# Designing an antibody Fv against a phage glycoside hydrolase

The target is a glycoside hydrolase from an unclassified Ishigurovirus, possibly just one domain of it.

Target sequence: MNPLDFMTNVKIDHHYRVGFSVILENDYECESWRDFLDTFRCEMGSLESSHKVRFNEHTETINDFEIVAPTTNVSNLYMVCSMVDNFLKNQGYMVDWGLDK

Starting Fv, numbered sequentially along each chain: VH: EVQLQESGPSLVKPSQTLSLTCSVTGDSVTSNLYSWIRKFPGNKLEYMGYITPKGYTEYHPSLKSRISITRDTSKNQYYLQLNSVTTEDTATYYCASGQPEVWGAGTTVTVSS VL: DIVLTQSPATLSVTPGDSVSLSCRASQSIYGVVHWYQQKSHESPRLLIKYNSMLESGIPSRFSGSGSGTDFTLSINSVETEDFGMYFCQQDLKWPPTFGGGTKLEIK

Nothing here is measured experimentally; all structures and binding effects are computational predictions.

## The CDR1 loops, CDR-L2 and CDR-H3

Round 1 tests heavy-chain S31T with light-chain Y50G against the starting design, our first incumbent: predicted binding is much weaker. Heavy-chain Ser31 only grazes the target's Asn90, whereas light-chain Tyr50 lies against the target's Met79 and Met83. The variant has no reliable pose, so its contacts are unknown. Stripping an aromatic ring from those methionines is the likelier cause, though the changes are not separated.

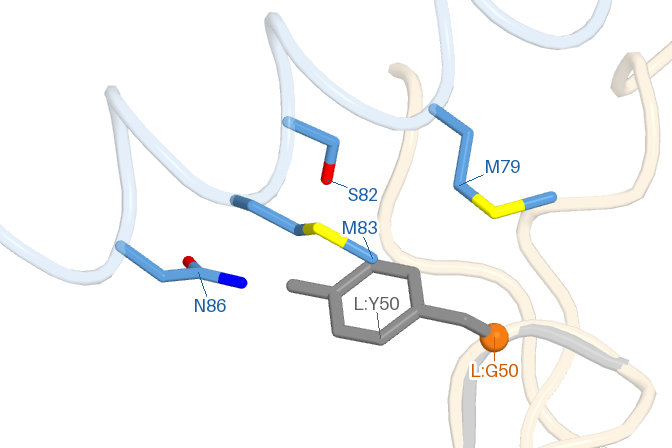
Light-chain Y50G, laid onto the earlier pose, with the old side chain gray, the new residue orange and the target's Met79, Ser82, Met83 and Asn86 blue. Each close-up shows one of several predicted models, with close polar atoms joined by dashes; the text goes by what most predictions agree on, which may be fewer bonds.

In round 2, light-chain Y30L, placed in the incumbent, shifts predicted binding sharply for the worse. Tyr30 in CDR-L1 rests on the target's helical Ser75 and Tyr78, and with leucine the model cannot settle on a pose. Hydrophobicity alone seems insufficient here, perhaps because leucine lacks the reach and flat face of a ring.

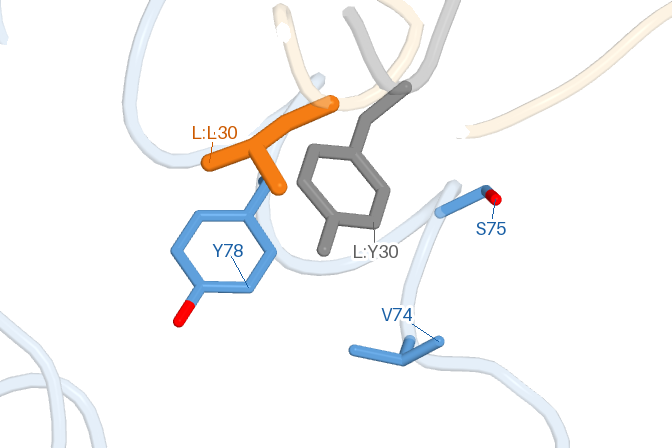
Light-chain Y30L near the target's Val74, Ser75 and Tyr78.

For round 3, the model estimates that heavy-chain G98H leaves binding about the same. Glycine and histidine at this CDR-H3 position both just brush the target's Asn90. Neighboring heavy-chain Gln99 gains contact with Asn90, without evident benefit, and the incumbent stays.

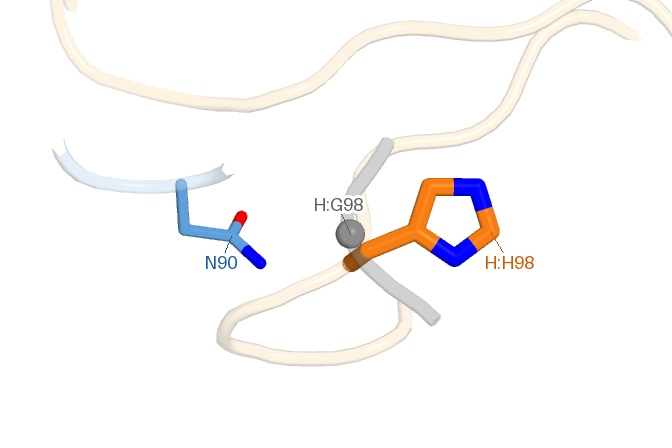
Heavy-chain G98H beside the target's Asn90.

## CDR-H2 and the flanking loops

In round 4, the predicted binding call for heavy-chain Y56K is a large gain. Tyr56 hydrogen-bonds to the target's Glu29 and touches its Met94. Lysine keeps the Met94 contact and forms salt bridges with the target's Glu25 and Glu29. It plausibly suits both parts of this site, offering a hydrocarbon stem to the methionine and a positive tip to the acids. This becomes the incumbent.

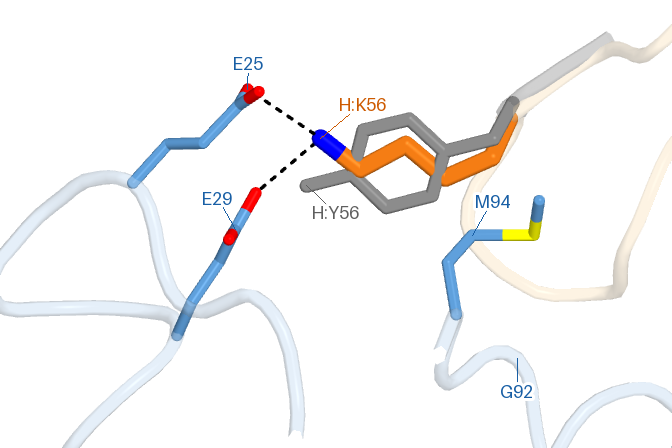
Heavy-chain Y56K with the target's Glu25, Glu29, Gly92 and Met94.

Round 5 sets heavy-chain T52S against the incumbent: weaker, by prediction. Thr52 sits against the target's loop residue Gly92, while serine, a methyl group smaller, only skims Gly92 and Lys89. Heavy-chain Leu33 loses its backbone hydrogen bond to the target's Asn90, and heavy-chain Tyr50 loses its hydrogen bond to Lys89 and its contact with Met94. Light-chain Tyr50 and Asp91 gain hydrogen bonds to the target's Asn86, apparently too little to compensate. Serine probably leaves this spot loosely filled, and Thr52 is kept.

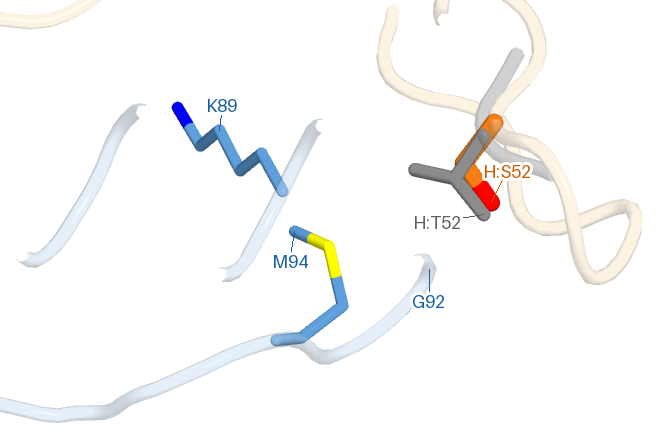
Heavy-chain T52S with the target's Lys89, Gly92 and Met94.

Round 6 combines heavy-chain P53E and K54H with light-chain V32L and Y50M, which shifts predicted binding very unfavorably. In the incumbent, heavy-chain Pro53 fits against target residues Asn90, Gln91 and Gly92, while heavy-chain Lys54 hydrogen-bonds to the target's Ser32 and lies along Gly92 and Tyr93. Light-chain Val32 and Tyr50 cover the target's Met79, Ser82 and Met83 between them. No dependable pose emerges, and with both chains disturbed, no single change can be blamed.

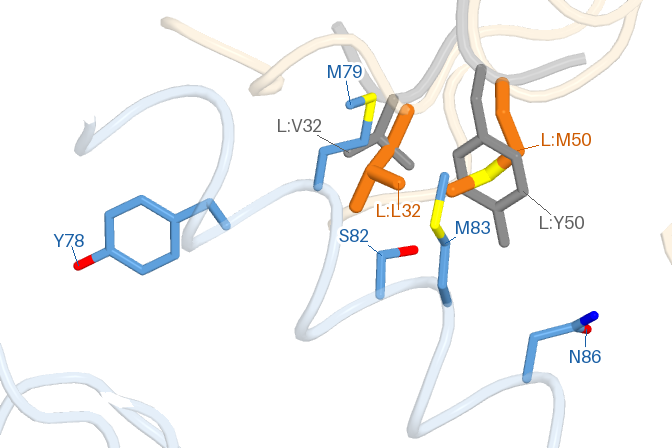
Light-chain Y50M and V32L, laid onto the earlier pose, near the target's Tyr78, Met79, Ser82, Met83 and Asn86.

In round 7, the model estimates that heavy-chain Y50F with light-chain G31L boosts binding. Phenylalanine keeps the ring against the target's Lys89 and Met94 but gives up the hydrogen bond to Lys89, and heavy-chain Glu58 loses its salt bridge to that lysine. Light-chain Leu31 settles onto the target's Ser75 and Met79, where glycine hardly reached Met79. Light-chain Tyr30 adds contact with the target's Val74, and light-chain Tyr50 gains hydrogen bonds to Ser82 and the Met83 backbone. A closer fit on the helix may outweigh the lost polar contacts, although neither change can claim sole credit. Both carry forward.

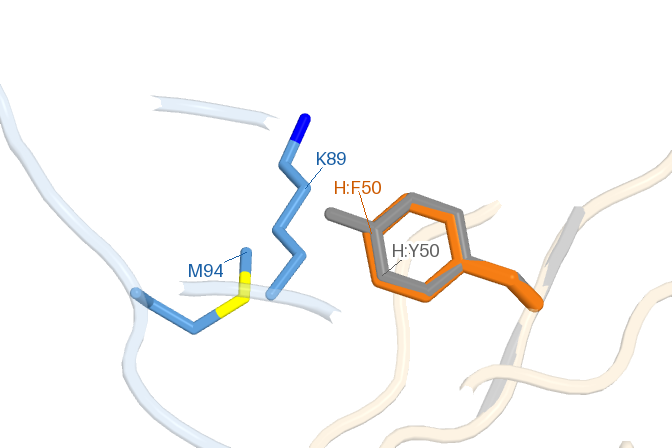
Heavy-chain Y50F with the target's Lys89 and Met94.

In round 8, the predicted call for heavy-chain S31N is essentially no change. Asparagine, like serine, makes only glancing contact with the target's Asn90, as might be expected at the rim of an interface. Ser31 stays.

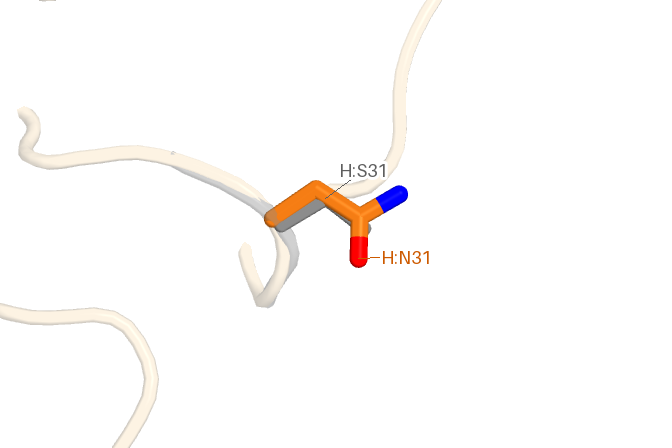
Heavy-chain S31N, with no target residue close enough to be drawn.

## The light chain on the helical face

Round 9 compares heavy-chain L33V and F50A plus light-chain Y50R and L92P with the incumbent: far weaker predicted binding, and no trustworthy pose. The heavy-chain changes shrink side chains that cover the target's Lys89, along with Asn90 for Leu33 and Met94 for Phe50. Arginine puts a charge where light-chain Tyr50 meets the target's methionines, and proline may constrain CDR-L3, although Leu92 has only marginal contact with the target's Tyr78 and Trp97. Any of these could contribute.

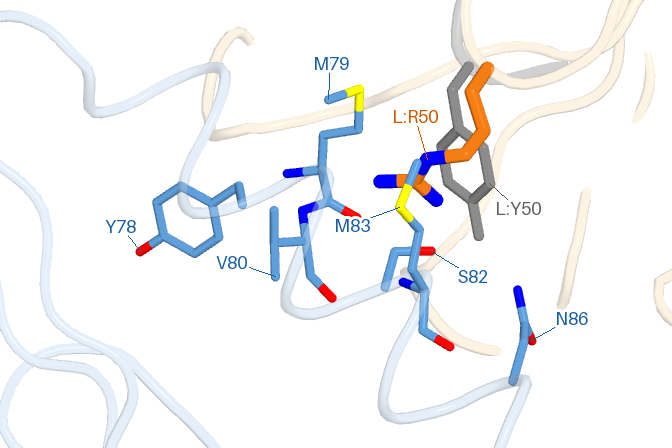
Light-chain Y50R, laid onto the earlier pose, near the target's Tyr78, Met79, Ser82, Met83 and Asn86.

Round 10 places light-chain Y30L in the current incumbent, where it shifts predicted binding steeply downward. Tyr30 now spans the target's Val74, Ser75 and Tyr78, and leucine again leaves the pose unresolved. The same result in two backgrounds strengthens the case for tyrosine here.

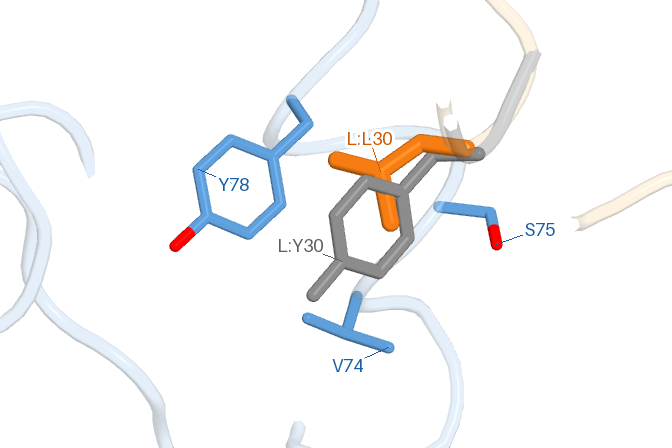
Light-chain Y30L, laid onto the earlier pose, near the target's Val74, Ser75 and Tyr78.

For round 11, the model estimates that heavy-chain T52L with light-chain Y50V greatly diminishes binding. Leucine extends position 52 from the target's Gly92 to Lys89 and Met94, but heavy-chain Leu33 loses its hold on Asn90 and heavy-chain Phe50 leaves Lys89. Valine still touches the target's Met79 and Ser82, yet loses Met83 and the tyrosine's hydrogen bonds to Ser82, Asn86 and the Met83 backbone. CDR-L1 picks up contacts with the target's Tyr78 and Trp97, suggesting a shifted pose that does not make up for those losses. The incumbent holds.

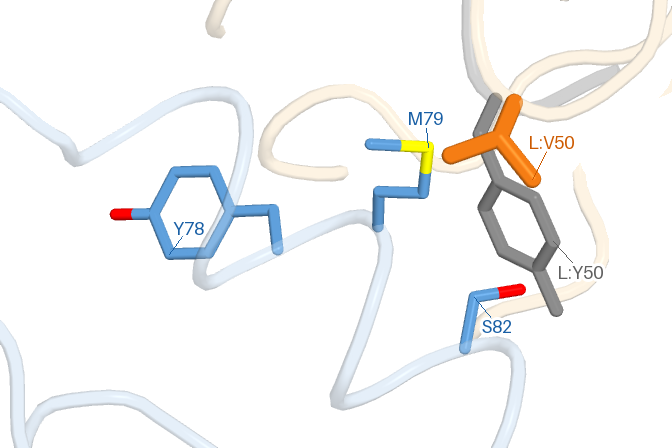
Light-chain Y50V, with the old binder laid onto the new pose, near the target's Tyr78, Met79 and Ser82.

In round 12, the predicted call for light-chain V32L with M53A is a large loss. Val32 contacts the target's Ser82, and leucine spreads onto Tyr78 and Met79 as well. Alanine gives up the contacts that light-chain Met53 makes with the target's Met79 and Met83. Light-chain Leu31 also leaves Met79, and light-chain Asp91 loses its backbone hydrogen bond to Ser82. Either crowding or lost hydrophobic cover could be responsible.

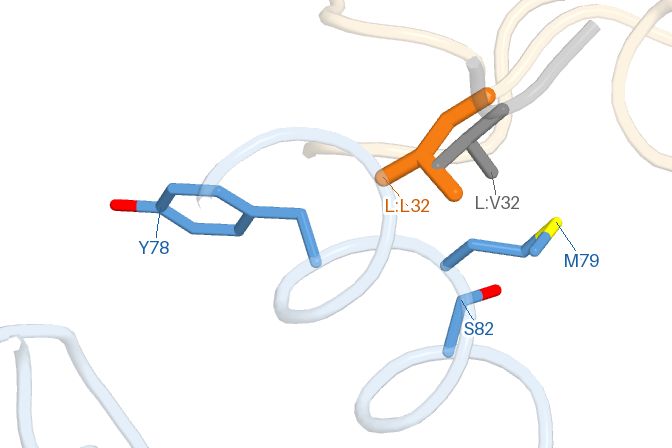
Light-chain V32L, from the variant also carrying M53A, with the target's Tyr78, Met79 and Ser82.

Round 13 tests light-chain V32L alone against the incumbent: much weaker in the prediction. Leucine again reaches the target's Tyr78, Met79 and Ser82, light-chain Leu31 again loses Met79, and light-chain Asp91 trades its backbone hydrogen bond to Ser82 for a side-chain one. The larger residue touches more of the target but seems to wedge its neighbors out of place. Since V32L is damaging by itself, round 12 says little about M53A. Val32 remains.

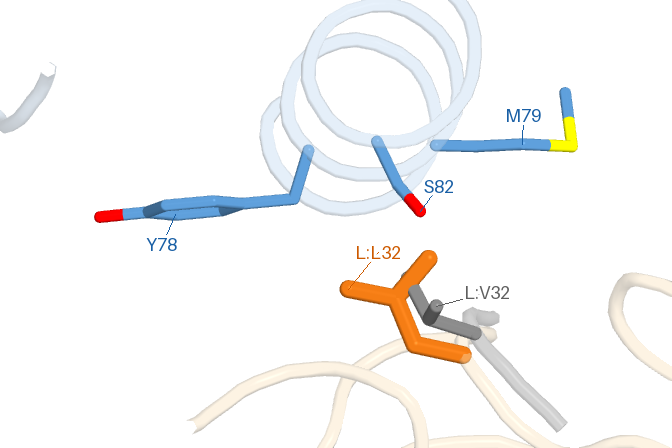
Light-chain V32L on its own with the target's Tyr78, Met79 and Ser82.

## Both chains around the target's Asn86 and Lys89

Round 14 puts heavy-chain L33F, T52N and P100L and light-chain P96K into the incumbent, shifting predicted binding favorably. Phe33 keeps contact with the target's Lys89 and Asn90 and reaches Asn86, though the backbone hydrogen bond to Asn90 goes. Asn52 stays against the target's Gly92 and hydrogen-bonds to the backbone of Gly92 and Tyr93, a natural role for an amide beside a loop. Heavy-chain Gln99 also gains contact with Asn86.

Position 100 makes no lasting target contact with either residue. Lys96 replaces a proline that makes none either, and brings a potentially repulsive charge near the target's Lys89. Heavy-chain Lys54 loses its hydrogen bond to the target's Ser32, and light-chain Leu31 loses Met79. Phe33 and Asn52 are the likeliest contributors, but neither is tested alone. All four changes enter the new incumbent.

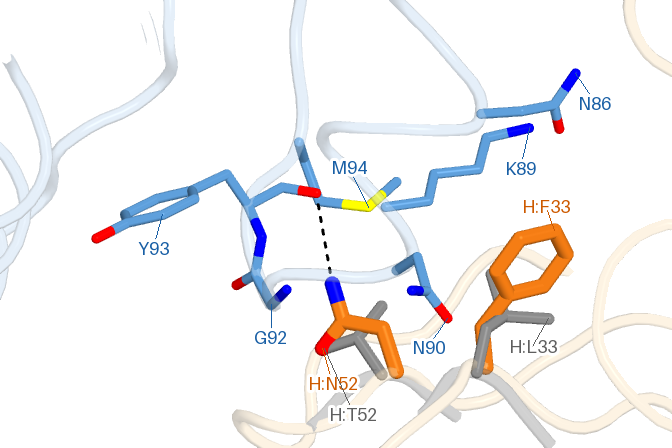
Heavy-chain L33F and T52N with the target's Asn86, Lys89, Asn90, Gly92, Tyr93 and Met94.

For round 15, the model estimates that heavy-chain F50Y with K56R diminishes binding. Arginine preserves the salt bridges to the target's Glu25 and Glu29 and the Met94 contact, so its contacts do not explain the drop. Tyr50 keeps the target's Lys89 but loses Met94, without regaining its earlier hydrogen bond, and heavy-chain Phe33 slips off Asn86. That hints at position 50 without isolating it. Neither change is kept.

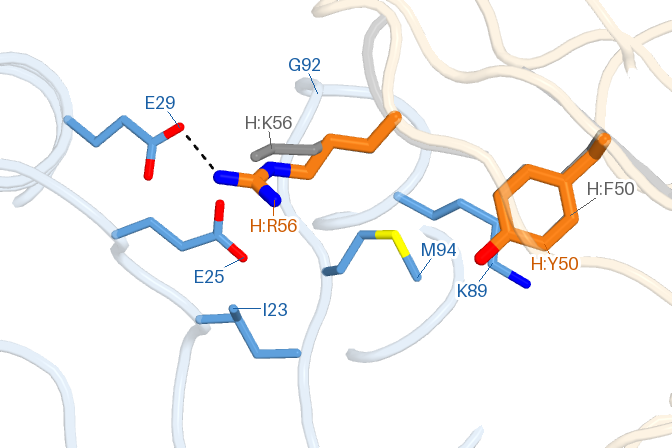
Heavy-chain K56R and F50Y with the target's Glu25, Glu29, Lys89 and Met94.

In round 16, the predicted call for heavy-chain F50L with light-chain Y50L is a substantial loss. The heavy-chain leucine retains the target's Lys89 but not Met94. The light-chain leucine retains Met79 and Met83 but loses Ser82 and all the tyrosine's hydrogen bonds. Heavy-chain Asn52 picks up Met94, while heavy-chain Phe33 and Pro53 and light-chain Met53 lose the target's Asn86, Gln91 and Met79, respectively. Replacing both rings appears to loosen the interface broadly, and the incumbent stands.

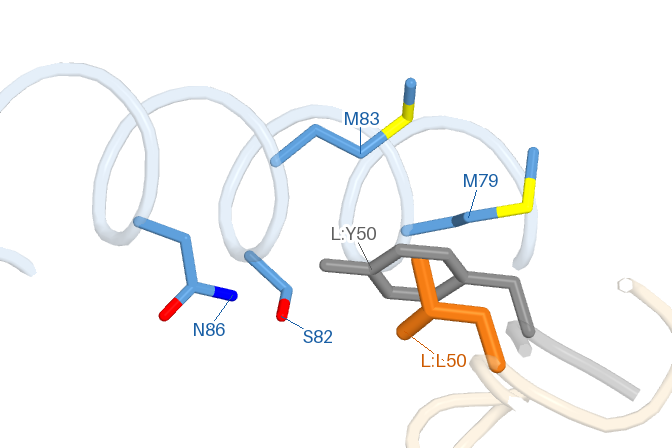
Light-chain Y50L with the target's Met79, Ser82, Met83 and Asn86.

Round 17 sets light-chain Y50F with D91S against the incumbent: predicted binding is far weaker. Phenylalanine covers the target's Met79, Ser82 and Met83 as tyrosine does, but the hydrogen bonds to Ser82, Asn86 and the Met83 backbone disappear. Asp91 bonds to Ser82 through its backbone and to Asn86 through its side chain, whereas serine scarcely contacts Ser82. Heavy-chain Glu58 also loses the target's Met94. With the ring still in place, the result suggests that this polar network matters, though each change's share is unknown.

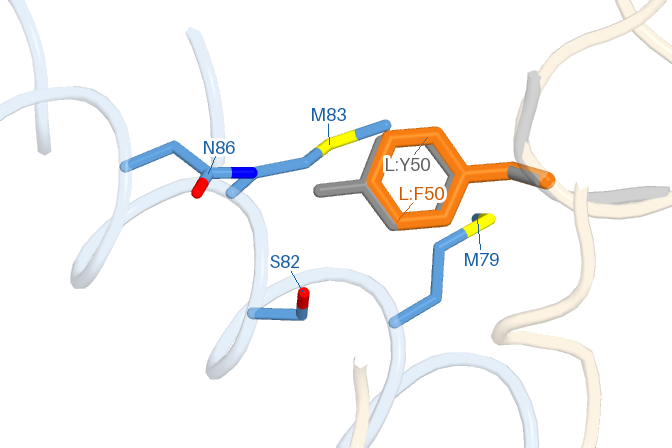
Light-chain Y50F with the target's Met79, Ser82, Met83 and Asn86.

## The whole interface

The best design is the round 14 incumbent, with a confidently modelled interface and much stronger predicted binding than the start. It carries heavy-chain L33F, Y50F, T52N, Y56K and P100L, and light-chain G31L and P96K.

Final sequence: VH: EVQLQESGPSLVKPSQTLSLTCSVTGDSVTSNFYSWIRKFPGNKLEYMGFINPKGKTEYHPSLKSRISITRDTSKNQYYLQLNSVTTEDTATYYCASGQLEVWGAGTTVTVSS VL: DIVLTQSPATLSVTPGDSVSLSCRASQSIYLVVHWYQQKSHESPRLLIKYNSMLESGIPSRFSGSGSGTDFTLSINSVETEDFGMYFCQQDLKWPKTFGGGTKLEIK

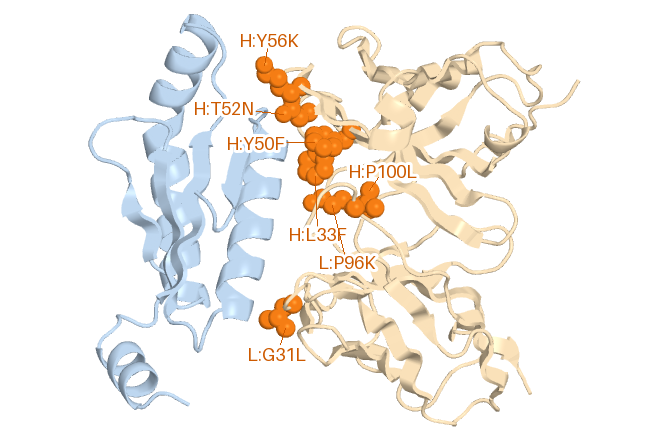
The final complex, with the target pale blue, the binder pale orange and side chains that differ from the start as orange spheres.

On the heavy chain, the predictions most clearly favor lysine at position 56, facing the target's Glu25 and Glu29. With less certain individual credit, they favor phenylalanines at 33 and 50 around the target's Lys89, and asparagine at 52 against the Gly92 and Tyr93 backbone. Heavy-chain 31 and 98 appear indifferent to the single changes tried there.

On the light chain, they favor tyrosine at 30 over the target's Val74, Ser75 and Tyr78, with leucine at 31 and a compact valine at 32. Tyr50 seems well matched to the target's Met79 and Met83 and their polar neighbors Ser82 and Asn86, where light-chain Asp91 also binds in the model. Every variant replacing light-chain Tyr50 is predicted to bind far worse, although each carries other changes too.

The predictions argue against leucine at light-chain 30 or 32, serine at heavy-chain 52, and stripping the polar groups from light-chain 50 and 91 together. Light-chain Lys96 and heavy-chain Leu100 may simply be passengers, so the lysine's placement near the target's Lys89 is not a feature to copy on this evidence.